Side-chain preferences of a nanobody directed at a bacterial DUF3303 protein

The target is a bacterial DUF3303 domain-containing protein: MQHYLIVWSFPTVEGSWQSCPGFADYINGGCPGDQFDGFALQYRVCEPISGSGVAIVQATDIGKVWAHLGPWIEGYGIQFEVNAVVTDREFASMWPAVEAAAAVV

The starting binder is a nanobody (VHH) of 117 residues: QVQLQESGGGLVEAGGSLRLSCLGSGLVSSIYDEGWFRQAPGKEREFVASIQVKFGGTNYADSVKGRFTISRDNAKNTVYLQMSSLKPEDTAVYYCAGWLKEMKWVWGQGTQVTVSS

In silico complex, binder last:
Amino acid sequence: MQHYLIVWSFPTVEGSWQSCPGFADYINGGCPGDQFDGFALQYRVCEPISGSGVAIVQATDIGKVWAHLGPWIEGYGIQFEVNAVVTDREFASMWPAVEAAAAVV
Amino acid sequence: QVQLQESGGGLVEAGGSLRLSCLGSGLVSSIYDEGWFRQAPGKEREFVASIQVKFGGTNYADSVKGRFTISRDNAKNTVYLQMSSLKPEDTAVYYCAGWLKEMKWVWGQGTQVTVSS
């Protein structure tokens, strides 16, 4: 499972405001799209004043991340930035190989 | 508009099995996710299981993991909940629900499941 950082934003305040009832309903209904085979949402925080937010997810591949985001893109036109990220422990475990590769140069 | 109709509820002994069905009709292409919720007397409605319509990904409440299986027949627009190792605490009205592209829930009328000891 790979970690991804997801940053969303609405292009307009009106779009953000219009999304609030639907997002509240989604959450109150148990967030059905937040967990599925090959995808798990770990954390989500919202910035409702700015119409943005951040999530950390795990997925087997970017296609699973796209499957999660698709309904939100289609339904609300939300803009997403998605970056592959690593945990602090993964960072530490990767460094010896990165250091070795840099030494060859 | 989307309509959902549950069937397959009934009385079953503890340890038994039951299969619920949910038939979708109308504009079913608007359903992104479909699933089951339940409500026991005096309790809030709680999530049981869900399935992605297009990708087949499934999700389960911890209380039913390993005992319940959700599946979907896309050709028949039907979602199934196979319940096994049933316990008295599984007694509830079970609701089929769909999460629509309009970002709202559509609900069935519910089917009673009663598990006797």

The site combines two helical stretches of the target, Gly22 to Gly29 and Lys64 to Gly75, with loop residues including Pro32, Gly33, Phe36 and Tyr76. Its glycines leave backbone accessible, while Asp25 and Glu74 supply negative charge. Numbering is sequential along each chain and follows no antibody scheme. All structures and outcomes described here are model predictions, with no experiment behind them.

Following Asp33Tyr + Lys101Leu + Trp105Gln in round 1, the nanobody is predicted to bind more strongly. In CDR1, Asp33 only grazes target Pro32 and Gly33, whereas tyrosine lies against both and reaches Tyr26. In CDR3, Leu101 settles against target Glu74 and Gly75, while Gln105 keeps contact with target Asp25 but loses tryptophan's hydrogen bond there and its contacts with Gly29 and Pro32. The pose also shifts, bringing binder Phe47 and Ser50 onto the target. No mutation can be credited alone, and all three pass into the current lead.

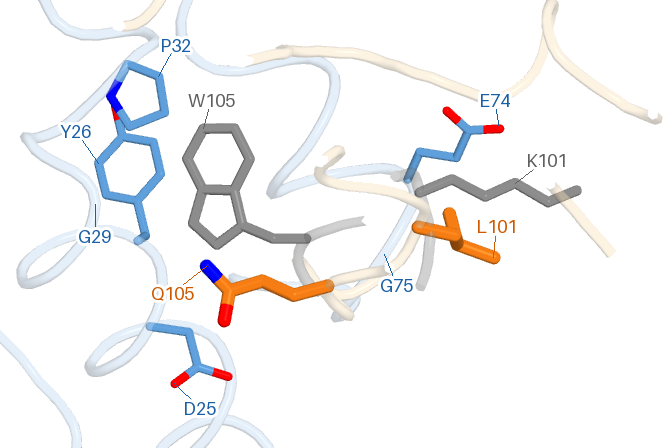
Trp105Gln and Lys101Leu, with old side chains gray, new ones orange and target residues, including Asp25, Glu74 and Gly75, blue. Only one of the repeated predictions is pictured each time, with dashes for its possible hydrogen bonds; a bond that most other predictions lack is treated as absent in the text.

For the Leu101Gly + Glu102Asn variant of round 2, we expect weaker binding than the current lead's. Glycine gives up leucine's fit against target Glu74 and Gly75, and the shorter Asn102 retains only a backbone hydrogen bond to target Tyr76. Reduced coverage of this helix end probably explains the loss.

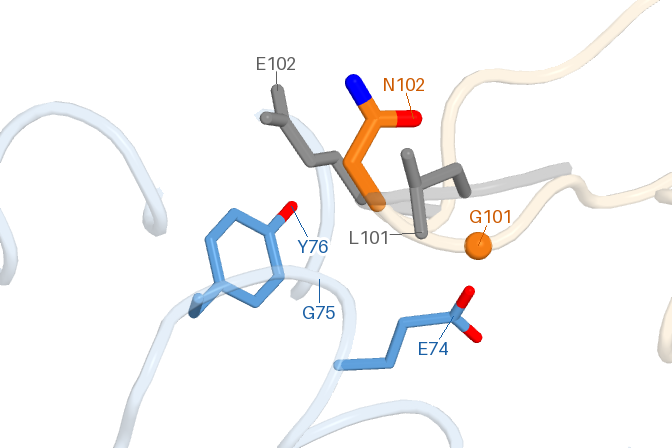
Glu102Asn and Leu101Gly beside target Glu74, Gly75 and Tyr76.

The prediction for Trp99Leu in round 3, in short, is much worse binding. The lead's Trp99 rests on target Gly29 and Pro32, and the variant cannot be placed reliably. Leucine may be a poor substitute for a broad ring on this surface.

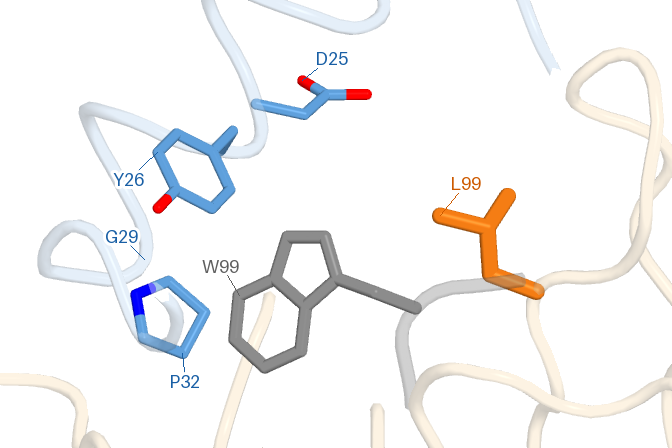
Trp99Leu beside target Asp25, Tyr26, Gly29 and Pro32.

Round 4 flags Tyr32Phe as probably far looser than the current lead in the model. Binder Tyr32 contacts target Pro71 and hydrogen-bonds to Glu74, and without its hydroxyl no dependable arrangement emerges. The hydroxyl seems to matter for an aromatic ring here, which need not mean that every side chain requires that bond.

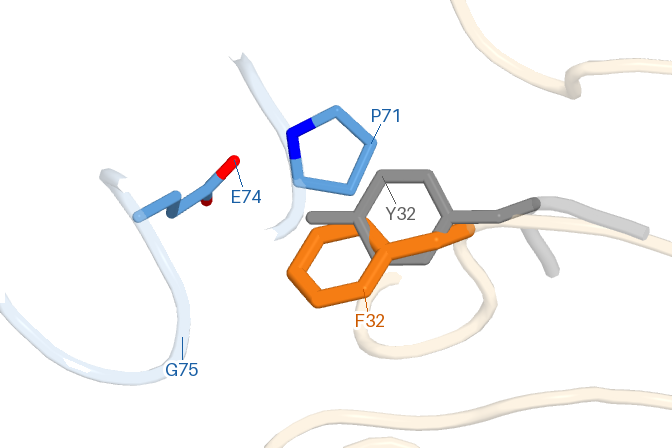
Tyr32Phe beside target Pro71, Glu74 and Gly75.

Following Gly57Ser in round 5, the nanobody is predicted to bind much more weakly. Gly57 in CDR2 only brushes target Gln35 and Phe36, so its contacts do not explain why the variant's placement becomes uncertain. The loop may need glycine's small size or backbone freedom.

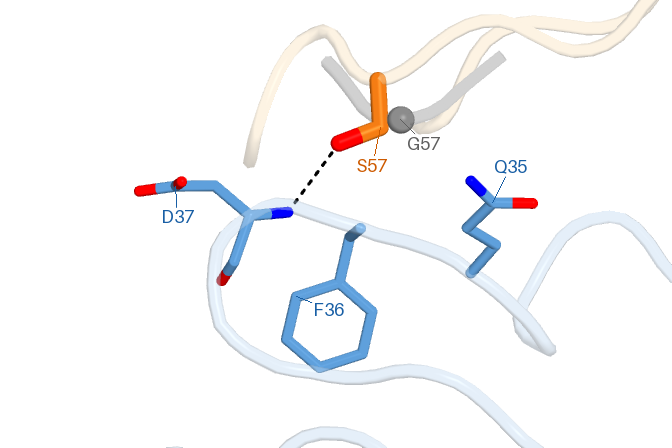
Gly57Ser beside target Gln35, Phe36 and Asp37.

For Tyr32Phe + Phe55Tyr + Trp99Phe in round 6, we expect far weaker binding than the current lead's. The original side chains meet target Pro71 and Glu74, Phe36 and Ala67, and Gly29 and Pro32, respectively, and the new contacts cannot be assigned. Tyr32Phe alone could account for the result.

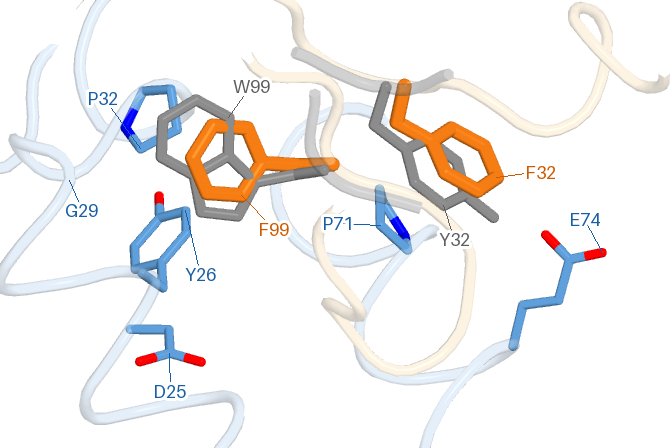
Trp99Phe and Tyr32Phe with target Gly29, Pro32, Pro71 and Glu74.

In brief, the prediction for Tyr33Phe + Phe55Asn + Thr58Val in round 7 is worse binding. Phe33 preserves the contacts with target Tyr26, Pro32 and Gly33, and binder position 58 remains peripheral. Asn55 keeps target Phe36 but loses Ala67. The cost cannot be traced to any one change.

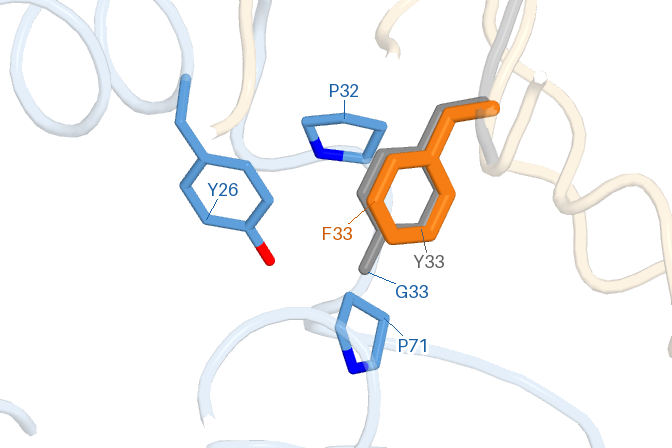
Tyr33Phe beside target Tyr26, Pro32, Gly33 and Pro71.

Round 8 marks Glu102Gln as probably tighter than the current lead in the model. Glutamine keeps the contacts with target Gly75 and Tyr76 and adds a hydrogen bond to the Gly75 backbone. Unlike a carboxylate, its amide can donate to the free carbonyls typical of a helix end, which plausibly explains the gain. The mutation is carried forward.

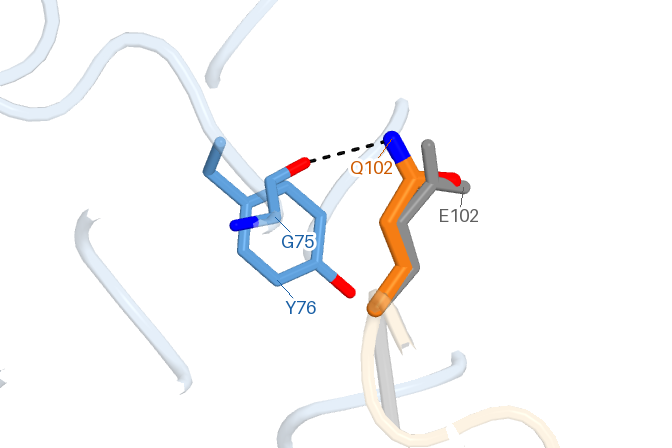
Glu102Gln beside target Gly75 and Tyr76.

Following Tyr33Arg in round 9, predicted binding is much weaker. Tyrosine covers target Tyr26, Pro32 and Gly33, whereas the arginine variant finds no convincing fit. This uncharged patch appears to prefer a ring to a flexible, charged chain.

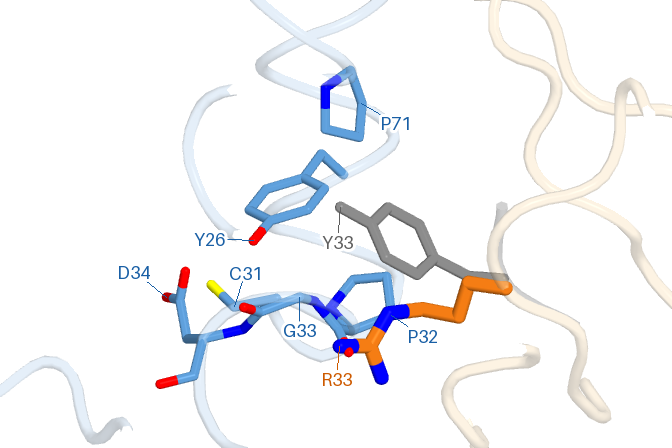
Tyr33Arg laid onto the earlier design's pose, beside target Tyr26, Pro32 and Gly33.

For Ser50Asp + Gly57Lys + Leu101Val in round 10, we expect binding far below the current lead's. The mutations put a charge where Ser50 meets target Pro32, replace the sensitive Gly57 and shorten the side chain facing target Glu74 and Gly75. Any of these could contribute, and there is no trustworthy structure to consult.

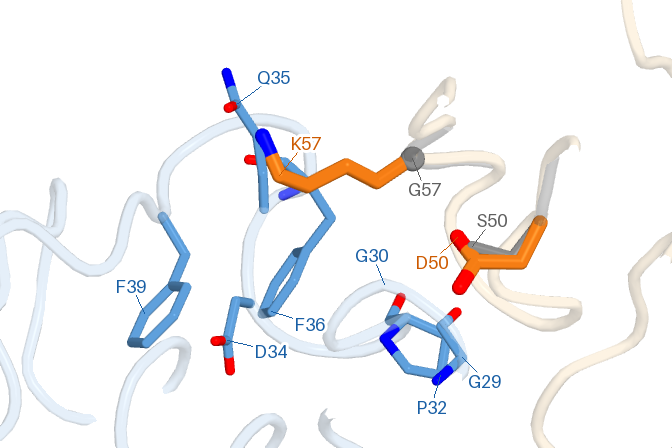
Ser50Asp and Gly57Lys laid onto the earlier design's pose, near target Pro32, Gln35 and Phe36.

The computed verdict on Tyr32Asp + Leu101Tyr in round 11 is much worse binding. Both original residues contact target Glu74, and the variant's position is unresolved. Aspartate might repel that glutamate, or the bulkier Tyr101 might crowd the helix.

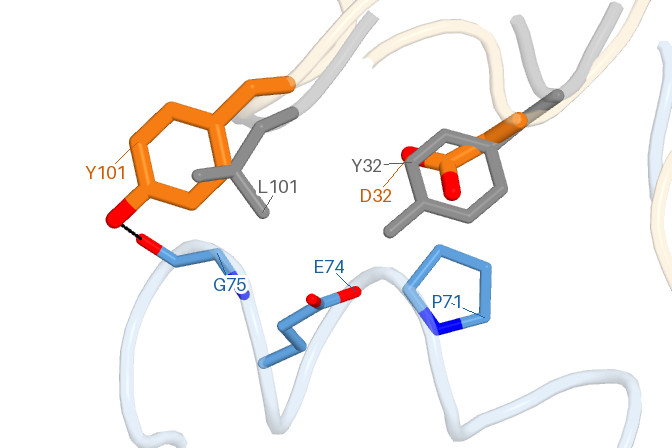
Tyr32Asp and Leu101Tyr beside target Pro71, Glu74 and Gly75.

Round 12 marks Phe55Tyr as probably indistinguishable from the current lead in modelled binding. Either ring sits against target Phe36 and Ala67, and the hydroxyl adds no contact. The lead is unchanged.

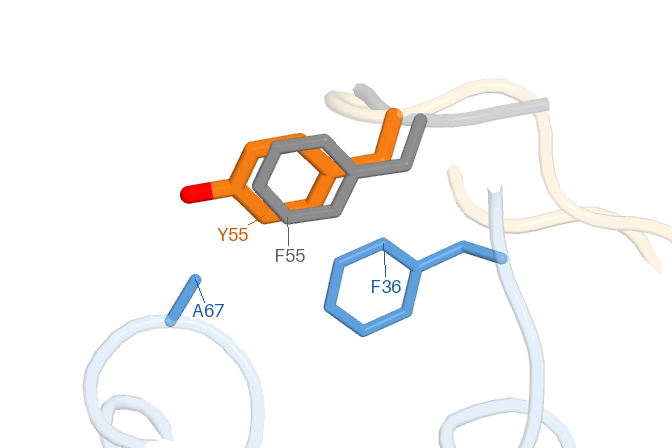
Phe55Tyr beside target Phe36 and Ala67.

Following Phe55Glu in round 13, the nanobody is predicted to bind more strongly. Glutamate keeps target Phe36 but loses Ala67, so the contacts do not explain the gain. Attraction to nearby target Lys64 is possible, although no salt bridge is seen. Glu55 joins the current lead.

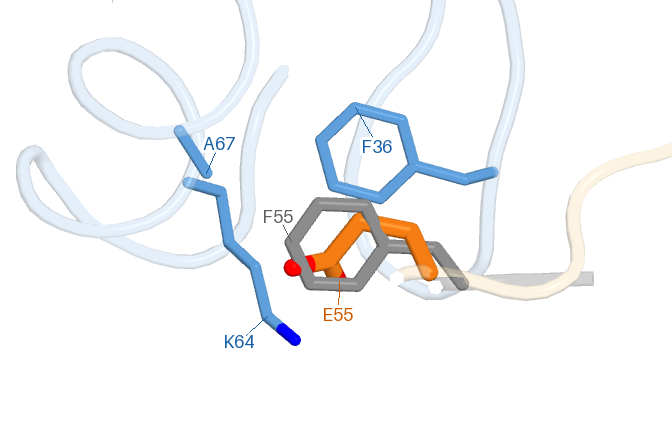
Phe55Glu beside target Phe36, Lys64 and Ala67.

For Tyr33Asp + Thr58Ser + Leu101Trp in round 14, we expect far weaker binding than the current lead's. The variant, which cannot be positioned with confidence, removes the ring covering target Tyr26, Pro32 and Gly33 and adds bulk beside Glu74 and Gly75. Both seem likelier causes than the change at binder Thr58, which only skims target Gln35.

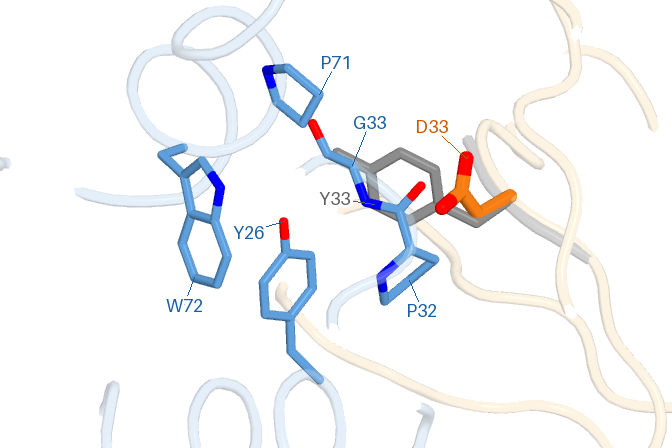
Tyr33Asp laid onto the earlier design's pose, beside target Tyr26, Pro32 and Gly33.

The prediction for Gln52Phe + Trp99Tyr in round 15, in short, is better binding. Phe52 stays against target Gly33 and Phe36 but gives up glutamine's hydrogen bonds to the backbone of Pro32 and Gln35. Tyr99 exchanges tryptophan's contacts with target Gly29 and Pro32 for contact with Asp25 and a hydrogen bond to its backbone. Elsewhere, binder Tyr33 and Met103 gain target Pro71, Met103 leaves target Tyr26, and binder Glu55 reaches target Ala67. The benefit may come from either ring or from this wider adjustment, and both mutations are kept.

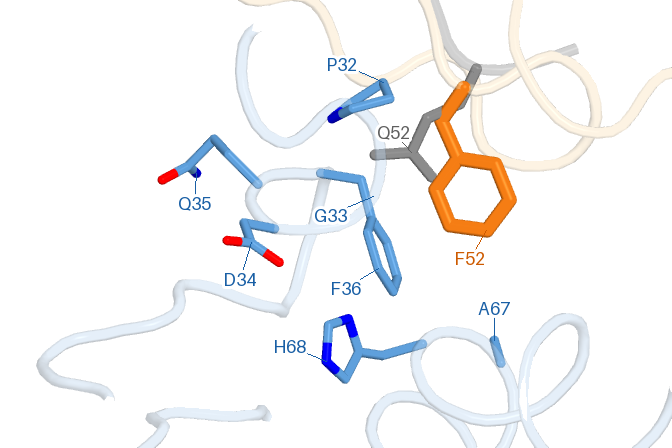
Gln52Phe beside target Pro32, Gly33, Gln35 and Phe36.

Round 16 flags Tyr33Trp + Tyr99Phe + Leu101Asp as probably far looser than the current lead in the model. The mutations enlarge the ring between target Tyr26, Pro32 and Pro71, remove the hydroxyl available to target Asp25 and put an acid beside target Glu74. No reliable complex results, and the effects cannot be separated.

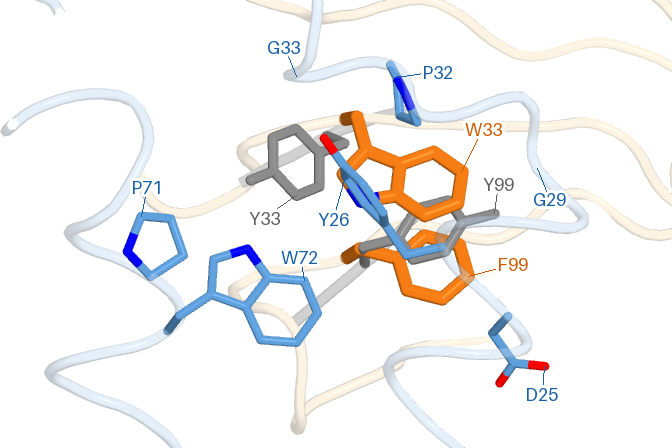
Tyr33Trp and Tyr99Phe with target Asp25, Tyr26, Pro32 and Pro71.

Following Tyr32Leu in round 17, the nanobody is predicted to bind about as strongly as before. Leucine keeps target Pro71 but loses Glu74, while binder Met103 moves from target Pro71 back to Tyr26. The hydrogen bond to Glu74 thus appears dispensable in this background, and the contacts do not explain why phenylalanine fares so poorly in the earlier one. The lead retains Tyr32.

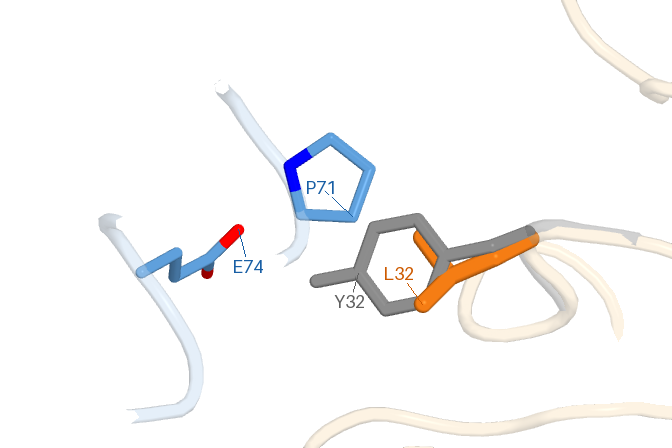
Tyr32Leu beside target Pro71 and Glu74.

The best design overall comes from round 15 and carries Asp33Tyr + Gln52Phe + Phe55Glu + Trp99Tyr + Lys101Leu + Glu102Gln + Trp105Gln. It has a confidently modelled interface and is predicted to bind far better than the starting nanobody.

Its sequence is: QVQLQESGGGLVEAGGSLRLSCLGSGLVSSIYYEGWFRQAPGKEREFVASIFVKEGGTNYADSVKGRFTISRDNAKNTVYLQMSSLKPEDTAVYYCAGYLLQMKQVWGQGTQVTVSS

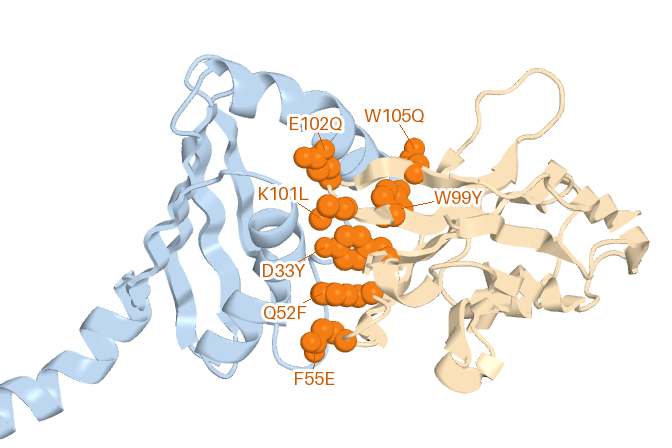
The whole final complex, with the target pale blue, the binder pale orange and side chains that differ from the start as orange spheres.

Against this target, the predictions favor a binder that lays rings over the glycine- and proline-rich surface and offers hydrogen bonds to exposed backbone. Binder Tyr33 spans target Tyr26, Pro32, Gly33 and Pro71, binder Phe52 meets Gly33 and Phe36, and binder Tyr99 bonds to Asp25, although each arrives with other mutations. Around target Gly75, the favored binder pair is a medium-sized hydrophobic residue, Leu101, and a long amide donor, Gln102. Binder position 55 does better with glutamate than with either ring tried, and position 32 accepts tyrosine or leucine against target Pro71. Single mutations argue against phenylalanine at binder position 32, arginine at 33, serine at 57 and leucine at 99. Combined mutations suggest, less firmly, avoiding aspartate at 32, 33, 50 or 101 and any marked change of size at 101.